The target is limonene-1,2-epoxide hydrolase from Sphingomonadales, and the binder is a nanobody (VHH). The site combines one face of a target helix with neighbouring strands and loops, mixing hydrophobic side chains with charged residues and accessible backbone. All structures and outcomes here are computed by a structure prediction model, and none is a laboratory measurement.

Target sequence: MSAQRTVEDFLDAWSGGIDAIRCSFQGYFTDQTVWENVGMSTTVGAQQGLSIIDEFERTADMGAIIVDMMYIATDGNRVLTERIDRIMGKDGSEKLAIRLMGIFEVEGGKIVHWRDYFDTAPLTVSN

Starting nanobody: EVQLVESGGGVVQPGGSLRLSCVASRIGYRLIFIAWYRQTPGNQRDWLATILINGVTNYADSVKGRFTVSRDNAKNTVYLQMNSLRPEDTALYYCRDVLRGYWGQGTLVTVSS

Numbering runs sequentially along each chain, without an antibody scheme. At the start, the nanobody's CDR1, CDR2, CDR3 and framework all meet the target helix around E55 to A60. CDR2 also reaches target K95, CDR3 reaches target M40, and CDR1 and CDR2 touch the target loop from T120 to T124. Every edit is in the nanobody, and each variant is compared with the parent sequence, meaning the best design up to that point.

## Variant 1: R30G

R30G, in CDR1, is predicted to improve binding substantially. The arginine rests against target A121 and hydrogen-bonds to T124, whereas the glycine makes a backbone-to-backbone hydrogen bond with target T120. Losing the long side chain and gaining backbone freedom probably lets CDR1 settle directly against this loop. R30G joins the parent sequence.

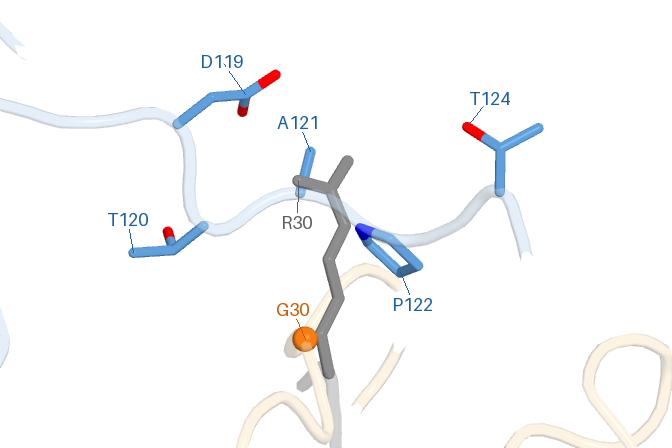
R30G beside target D119 to P122 and T124, with the old side chain in gray, the new one in orange and target residues in blue. The close-ups each come from a single predicted structure, whose polar contacts are dashed; a bond that most other predictions lack is treated as absent in the text.

## Variant 2: T50I

T50I, in CDR2, is predicted to impair binding severely. Binder T50 sits against target T59 and hydrogen-bonds to its backbone, and with isoleucine the model cannot place the nanobody reliably. Isoleucine keeps the branched shape but is larger and has no hydroxyl, which suggests that this spot needs a small hydrogen-bond donor. The edit is dropped.

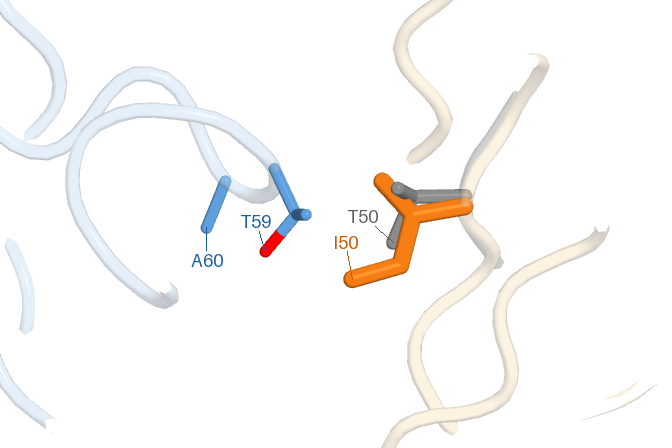
T50I with target T59 and A60.

## Variant 3: I53T

A large loss of binding is predicted for I53T, so it is discarded. In the parent sequence this CDR2 isoleucine only grazes target L96, P122 and T124, yet the variant has no dependable docking position. Such light contacts hardly explain the result, though the isoleucine may shelter a nonpolar patch or support its own loop.

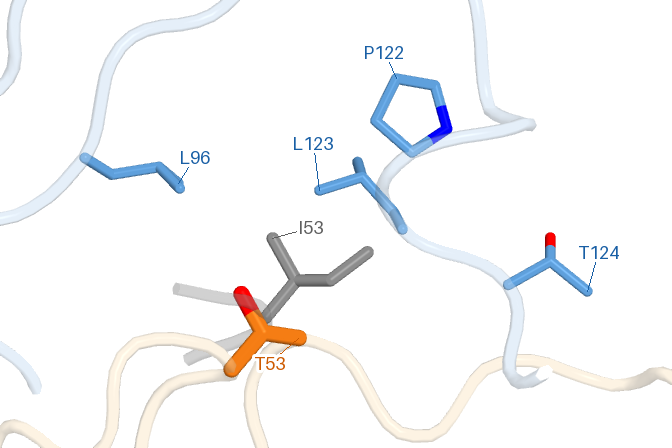
I53T near target L96, P122, L123 and T124.

## Variant 4: L52D

L52D is predicted to impair binding sharply and is not kept. The CDR2 leucine lies against target K95, while the aspartate version yields no convincing complex. An acid beside a lysine can look attractive, but lysine also has a long hydrocarbon stem. The leucine probably uses that stem, which a short, charged side chain would cover poorly.

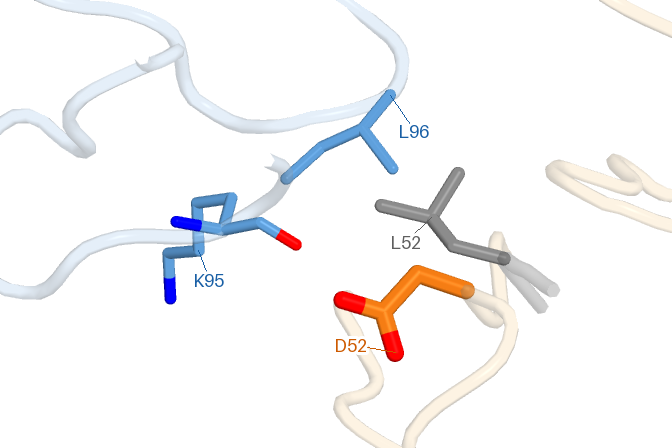
L52D next to target K95 and L96.

## Variant 5: G28M

With G28M, predicted binding is essentially unchanged. This CDR1 glycine brushes target T120, A121 and P122, and the methionine finds no consistent contact. The position seems to lie at the rim, where extra hydrophobic bulk has nothing to fill. The parent sequence keeps its glycine.

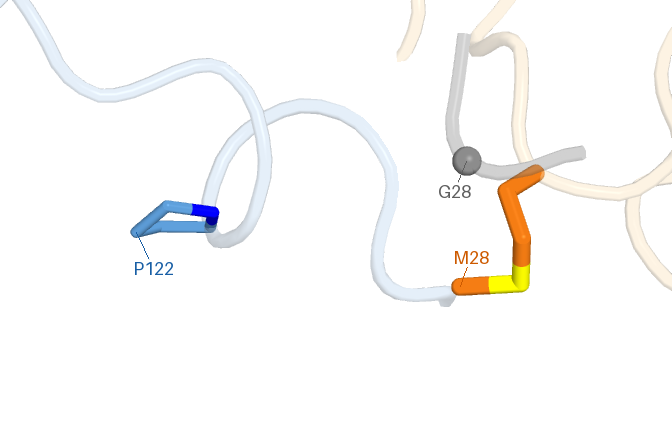
G28M near target P122.

## Variant 6: N54W and V56Q

Together, the CDR2 edits N54W and V56Q are predicted to impair binding heavily. Binder N54 hydrogen-bonds to the backbone of target K95, and binder V56 leans on the same lysine. After the edits, the binding geometry is uncertain. Tryptophan may be too bulky to preserve the hydrogen bond, and glutamine makes the neighbouring contact more polar, but their effects cannot be separated here. Neither is kept.

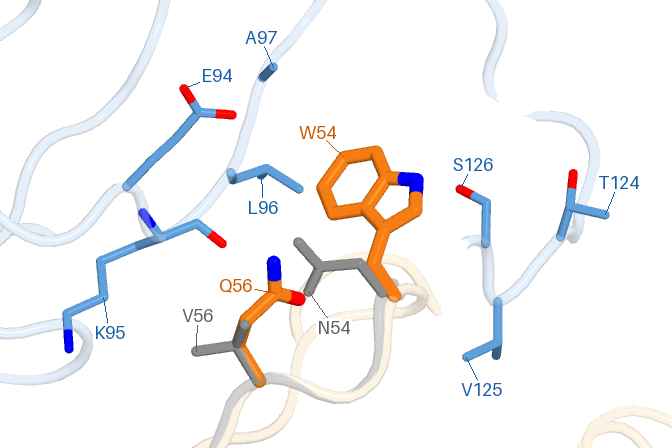
N54W and V56Q, laid onto the earlier design's pose, with target E94 to A97 and T124 to S126.

## Variant 7: N58H and V98Y

Pairing N58H in CDR2 with V98Y in CDR3 is predicted to impair binding greatly. Binder N58 hydrogen-bonds to the backbone of target T59, and binder V98 fits against target E55 and F56. The variant has no trustworthy placement. Both edits put rings where smaller side chains meet the helix, so crowding is plausible, although either could be responsible. Both are rejected.

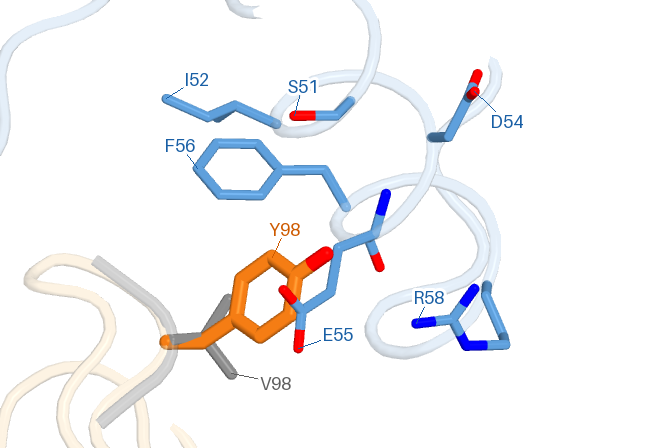
V98Y, laid onto the earlier design's pose, with target S51, I52, D54, E55, F56 and R58.

## Variant 8: L99Y

L99Y, in CDR3, is predicted to impair binding. The leucine contacts target F56, while the tyrosine touches target N37, M40, F56 and F118 and hydrogen-bonds to N37. Elsewhere, however, binder G30 loses its backbone bond to target T120. The larger ring may be hard to accommodate without disturbing the overall fit, so richer local contacts need not mean a better interface. Leucine stays.

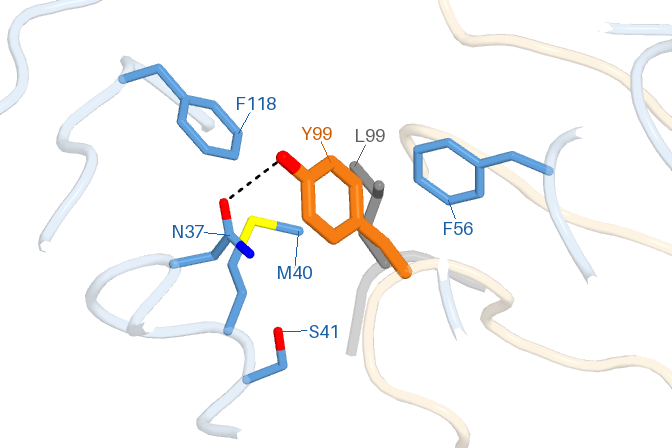
L99Y among target N37, M40, S41, F56 and F118.

## Variant 9: T50D

For T50D, the prediction is a steep drop in binding. Threonine's close fit and hydrogen bond at target T59 give way to a complex the model cannot resolve. Aspartate is polar, but when charged it cannot donate a hydrogen bond and is costly to bury. Together with T50I, this points to a need for a small, neutral donor, and T50 remains.

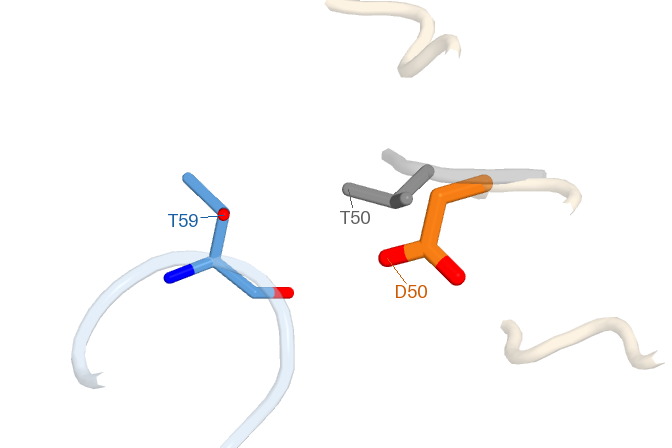
T50D beside target T59.

## Variant 10: F33N and R100Q

The combination of F33N and R100Q is predicted to impair binding markedly and is set aside. Binder F33, in CDR1, covers target F56, T59 and A60, and binder R100, in CDR3, lies along target M40. No reliable arrangement emerges for the variant. Asparagine removes an aromatic surface, while glutamine shortens a side chain and removes its charge; this pairing cannot show which matters more.

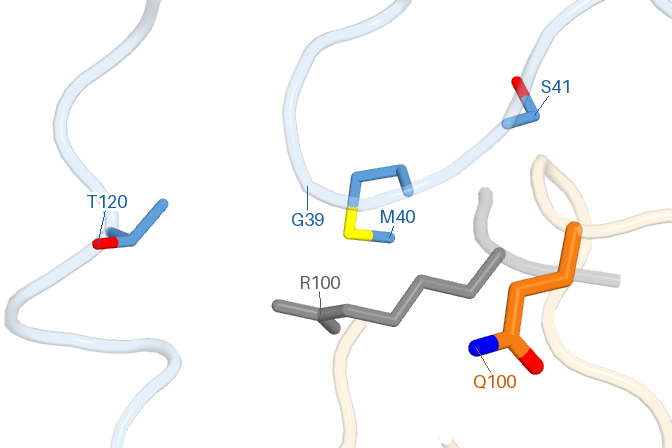
R100Q with target G39, M40, S41 and T120.

## Variant 11: N54G

N54G is predicted to impair binding strongly. The parent sequence has the hydrogen bond from binder N54 to the backbone of target K95, whereas the glycine variant fails to dock convincingly. Glycine adds no bulk, so the likelier problem is the missing amide, perhaps along with a looser CDR2 turn. Asparagine is retained.

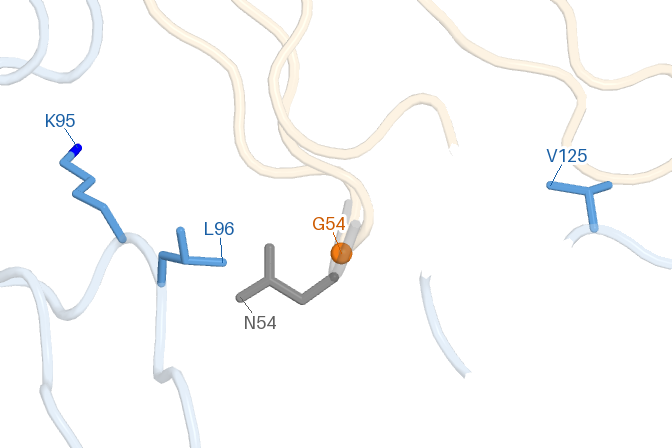
N54G near target K95, L96 and V125.

## Variant 12: Y29F and L52F

Y29F and L52F together are predicted to improve binding. In CDR1, Y29 skims target T120 and P122, and F29 has no lasting contact. In CDR2, L52 meets only target K95, but F52 spreads across target A60, K95 and L96, while binder F33 gives up its contact with A60.

A broad nonpolar ring plausibly suits this patch, in keeping with the poor result for aspartate. The contacts point to L52F, but neither edit is tested alone, so the gain belongs to the pair. Both enter the parent sequence.

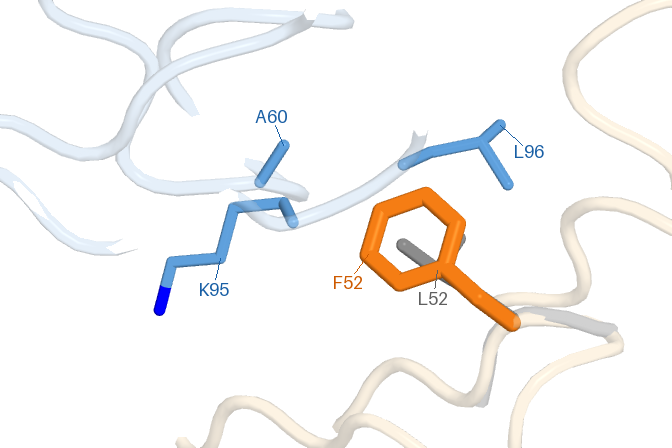
L52F against target A60, K95 and L96.

## Variant 13: F33I

Changing CDR1 with F33I is predicted to impair binding by a wide margin. The phenylalanine lies on target F56 and T59, and the isoleucine keeps F56 but trades T59 for L96. Hydrophobicity alone appears insufficient: the flat ring probably fits the helix better, a reading that also agrees with the variant containing F33N. F33 stays.

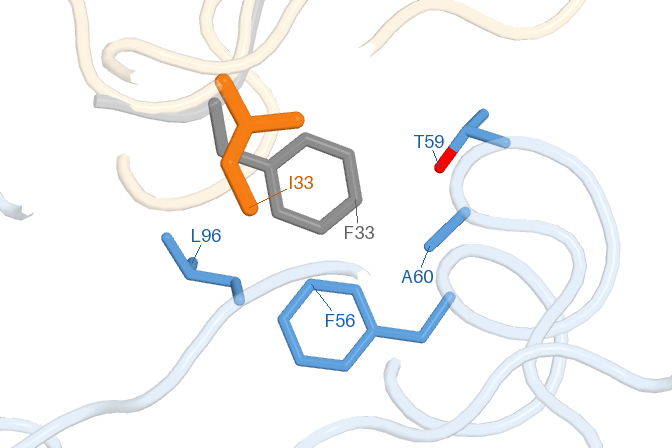
F33I with target F56, T59, A60 and L96.

## Variant 14: V56R

V56R is predicted to leave binding about the same. The arginine preserves valine's contact with target K95, reaches target S93 and hydrogen-bonds to the backbone of target E94. Meanwhile binder F33 gains target L96, and binder L99 loses target M40. These shifts may cancel out, and the edit is not carried forward. The tolerance here hints that N54W is the more damaging edit in variant 6.

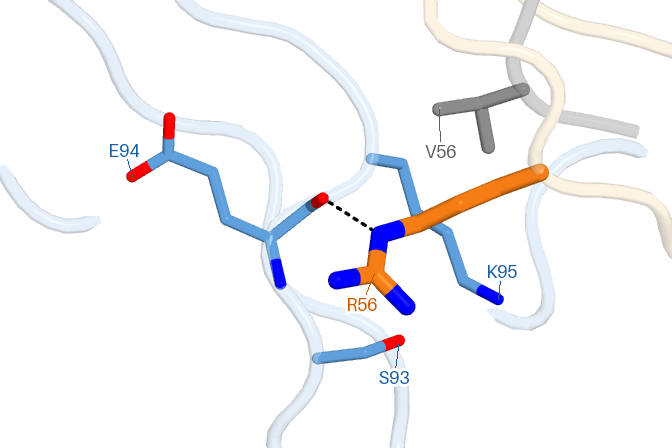
V56R alongside target S93, E94 and K95.

## Variant 15: N54V

A major loss of predicted binding follows N54V, which is rejected. Valine is close to asparagine in size, but its side chain cannot hydrogen-bond to the backbone of target K95, and the nanobody's position becomes uncertain. Tryptophan, glycine and valine all lack asparagine's amide, making that group the simplest common explanation.

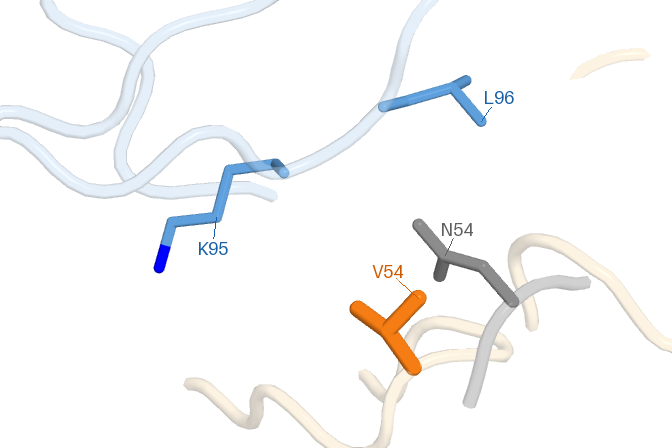
N54V beside target K95 and L96.

## Variant 16: I32F and I53T

I32F with I53T is predicted to impair binding considerably. In CDR1, I32 contacts target T120, whereas F32 meets target L96, P122 and L123. In CDR2, I53 rests on target P122, and T53 makes no steady contact. Since I53T already fares badly alone, it could account for the loss; I32F does not rescue it, and its own effect is unknown. Neither edit survives.

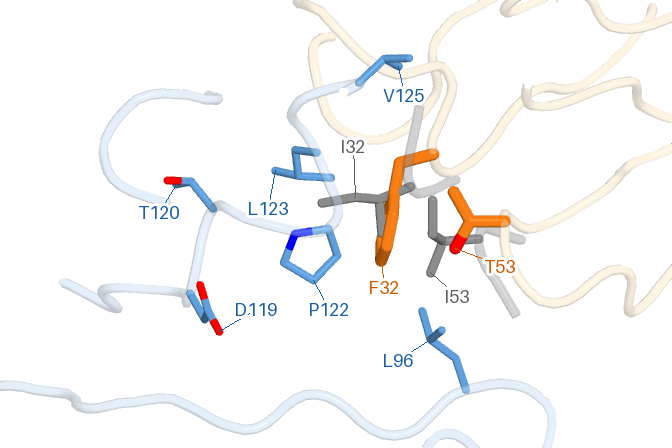
I32F and I53T with target L96, D119, T120, P122, L123 and V125.

## Variant 17: L99Y

L99Y, now in a parent sequence containing F29 and F52, is predicted to impair binding severely. Leucine and tyrosine both touch target M40 and F56, so the contacts do not explain the loss. Tyrosine fares worse in both backgrounds, suggesting that its size or hydroxyl fits poorly here. Leucine is kept again.

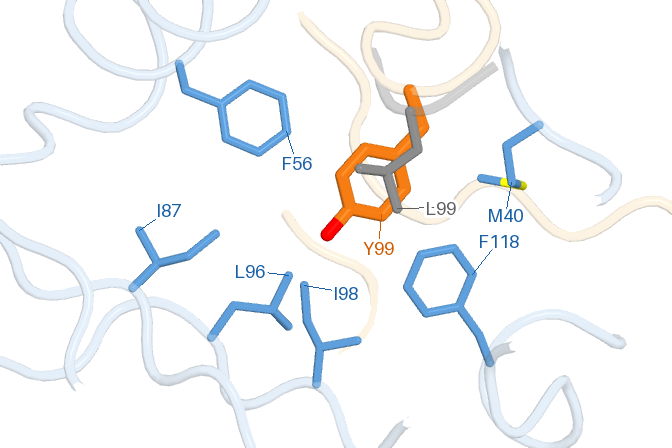
L99Y among target M40, F56, I87, L96, I98 and F118.

## Variant 18: I32G

I32G is predicted to impair binding drastically. The isoleucine's contact with target T120 is replaced by faint brushes with L123 and T124, and the nanobody shifts. Binder L31 gains a backbone-to-backbone hydrogen bond with target V125, and binder I53 meets target T124 and V125, but binder N54 and V56 both lose target K95. I32 probably helps set the orientation that keeps CDR2 in place, and it is retained.

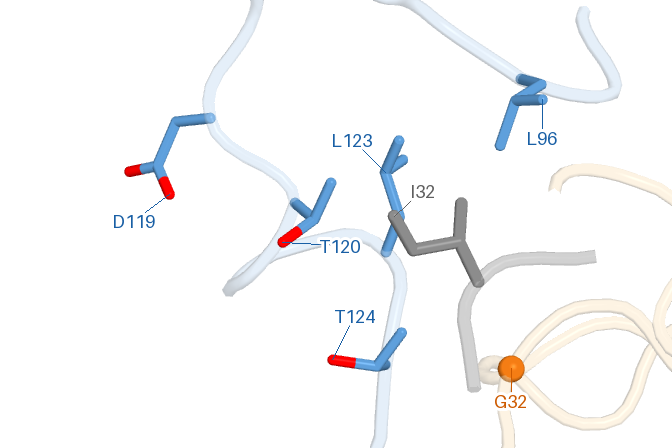
I32G near target L96, D119, T120, L123 and T124.

## Variant 19: G101L

G101L, in CDR3, is predicted to improve binding greatly. Glycine has no stable target contact, while leucine settles against target S41 and I52, apparently filling unused space with nonpolar surface. Other contacts adjust too: binder A35 meets target T59, and framework N73 and N76 meet target L123 and P122, respectively. Binder R96 stops packing against target E55 but keeps their salt bridge. The edit is carried forward.

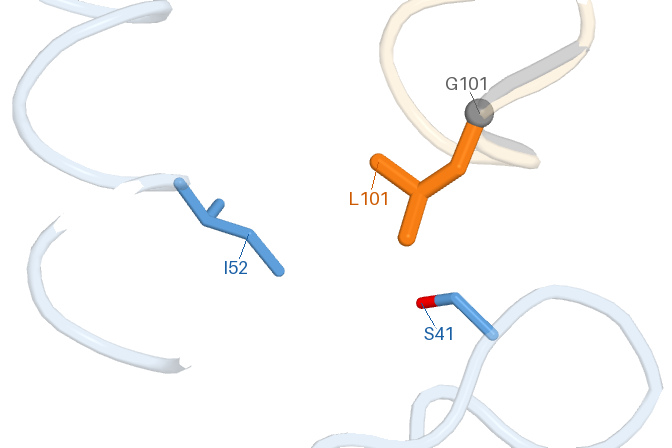
G101L against target S41 and I52.

The best design overall carries Y29F, R30G, L52F and G101L. Its modelled interface is confident, and it is predicted to bind far better than the starting nanobody.

Final sequence: EVQLVESGGGVVQPGGSLRLSCVASRIGFGLIFIAWYRQTPGNQRDWLATIFINGVTNYADSVKGRFTVSRDNAKNTVYLQMNSLRPEDTALYYCRDVLRLYWGQGTLVTVSS

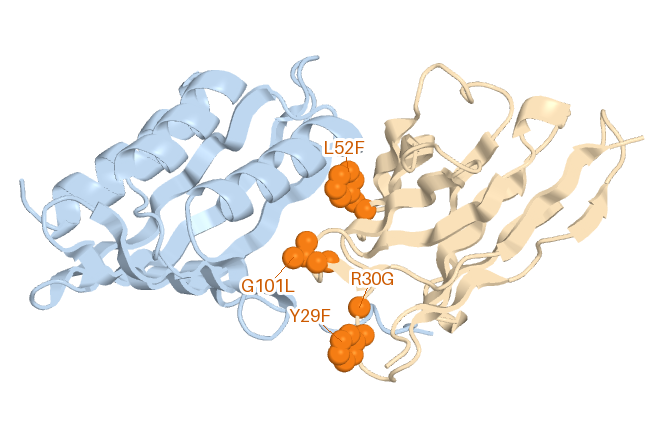
The whole final complex, with the target in pale blue, the binder in pale orange and the side chains that differ from the start as orange spheres.

## What this target wants from a binder

At the target helix, the predictions favor an aromatic binder F33 over target F56 and T59, and a small, neutral donor, binder T50, at the backbone of T59. Binder Y37, W47, N58, R96 and V98 complete this surface, though none is tested alone.

Around target K95, they favor nonpolar cover from binder position 52, with phenylalanine in the best design, plus the amide of binder N54 at the target backbone. Along the target's T120 loop, they favor glycine at binder position 30 and isoleucines at 32 and 53. In CDR3, they favor leucine at 99, against target M40 and F56, and at 101, against target S41 and I52.

The changes to avoid, by these predictions, are aspartate at binder 50 or 52, isoleucine at 33 or 50, threonine at 53, tyrosine at 99, glycine at 32 and loss of the amide at 54. Binder positions 28 and 56 each tolerate a larger side chain without a predicted gain. Extra contacts seem to help only when the existing fit and backbone hydrogen bonds are preserved.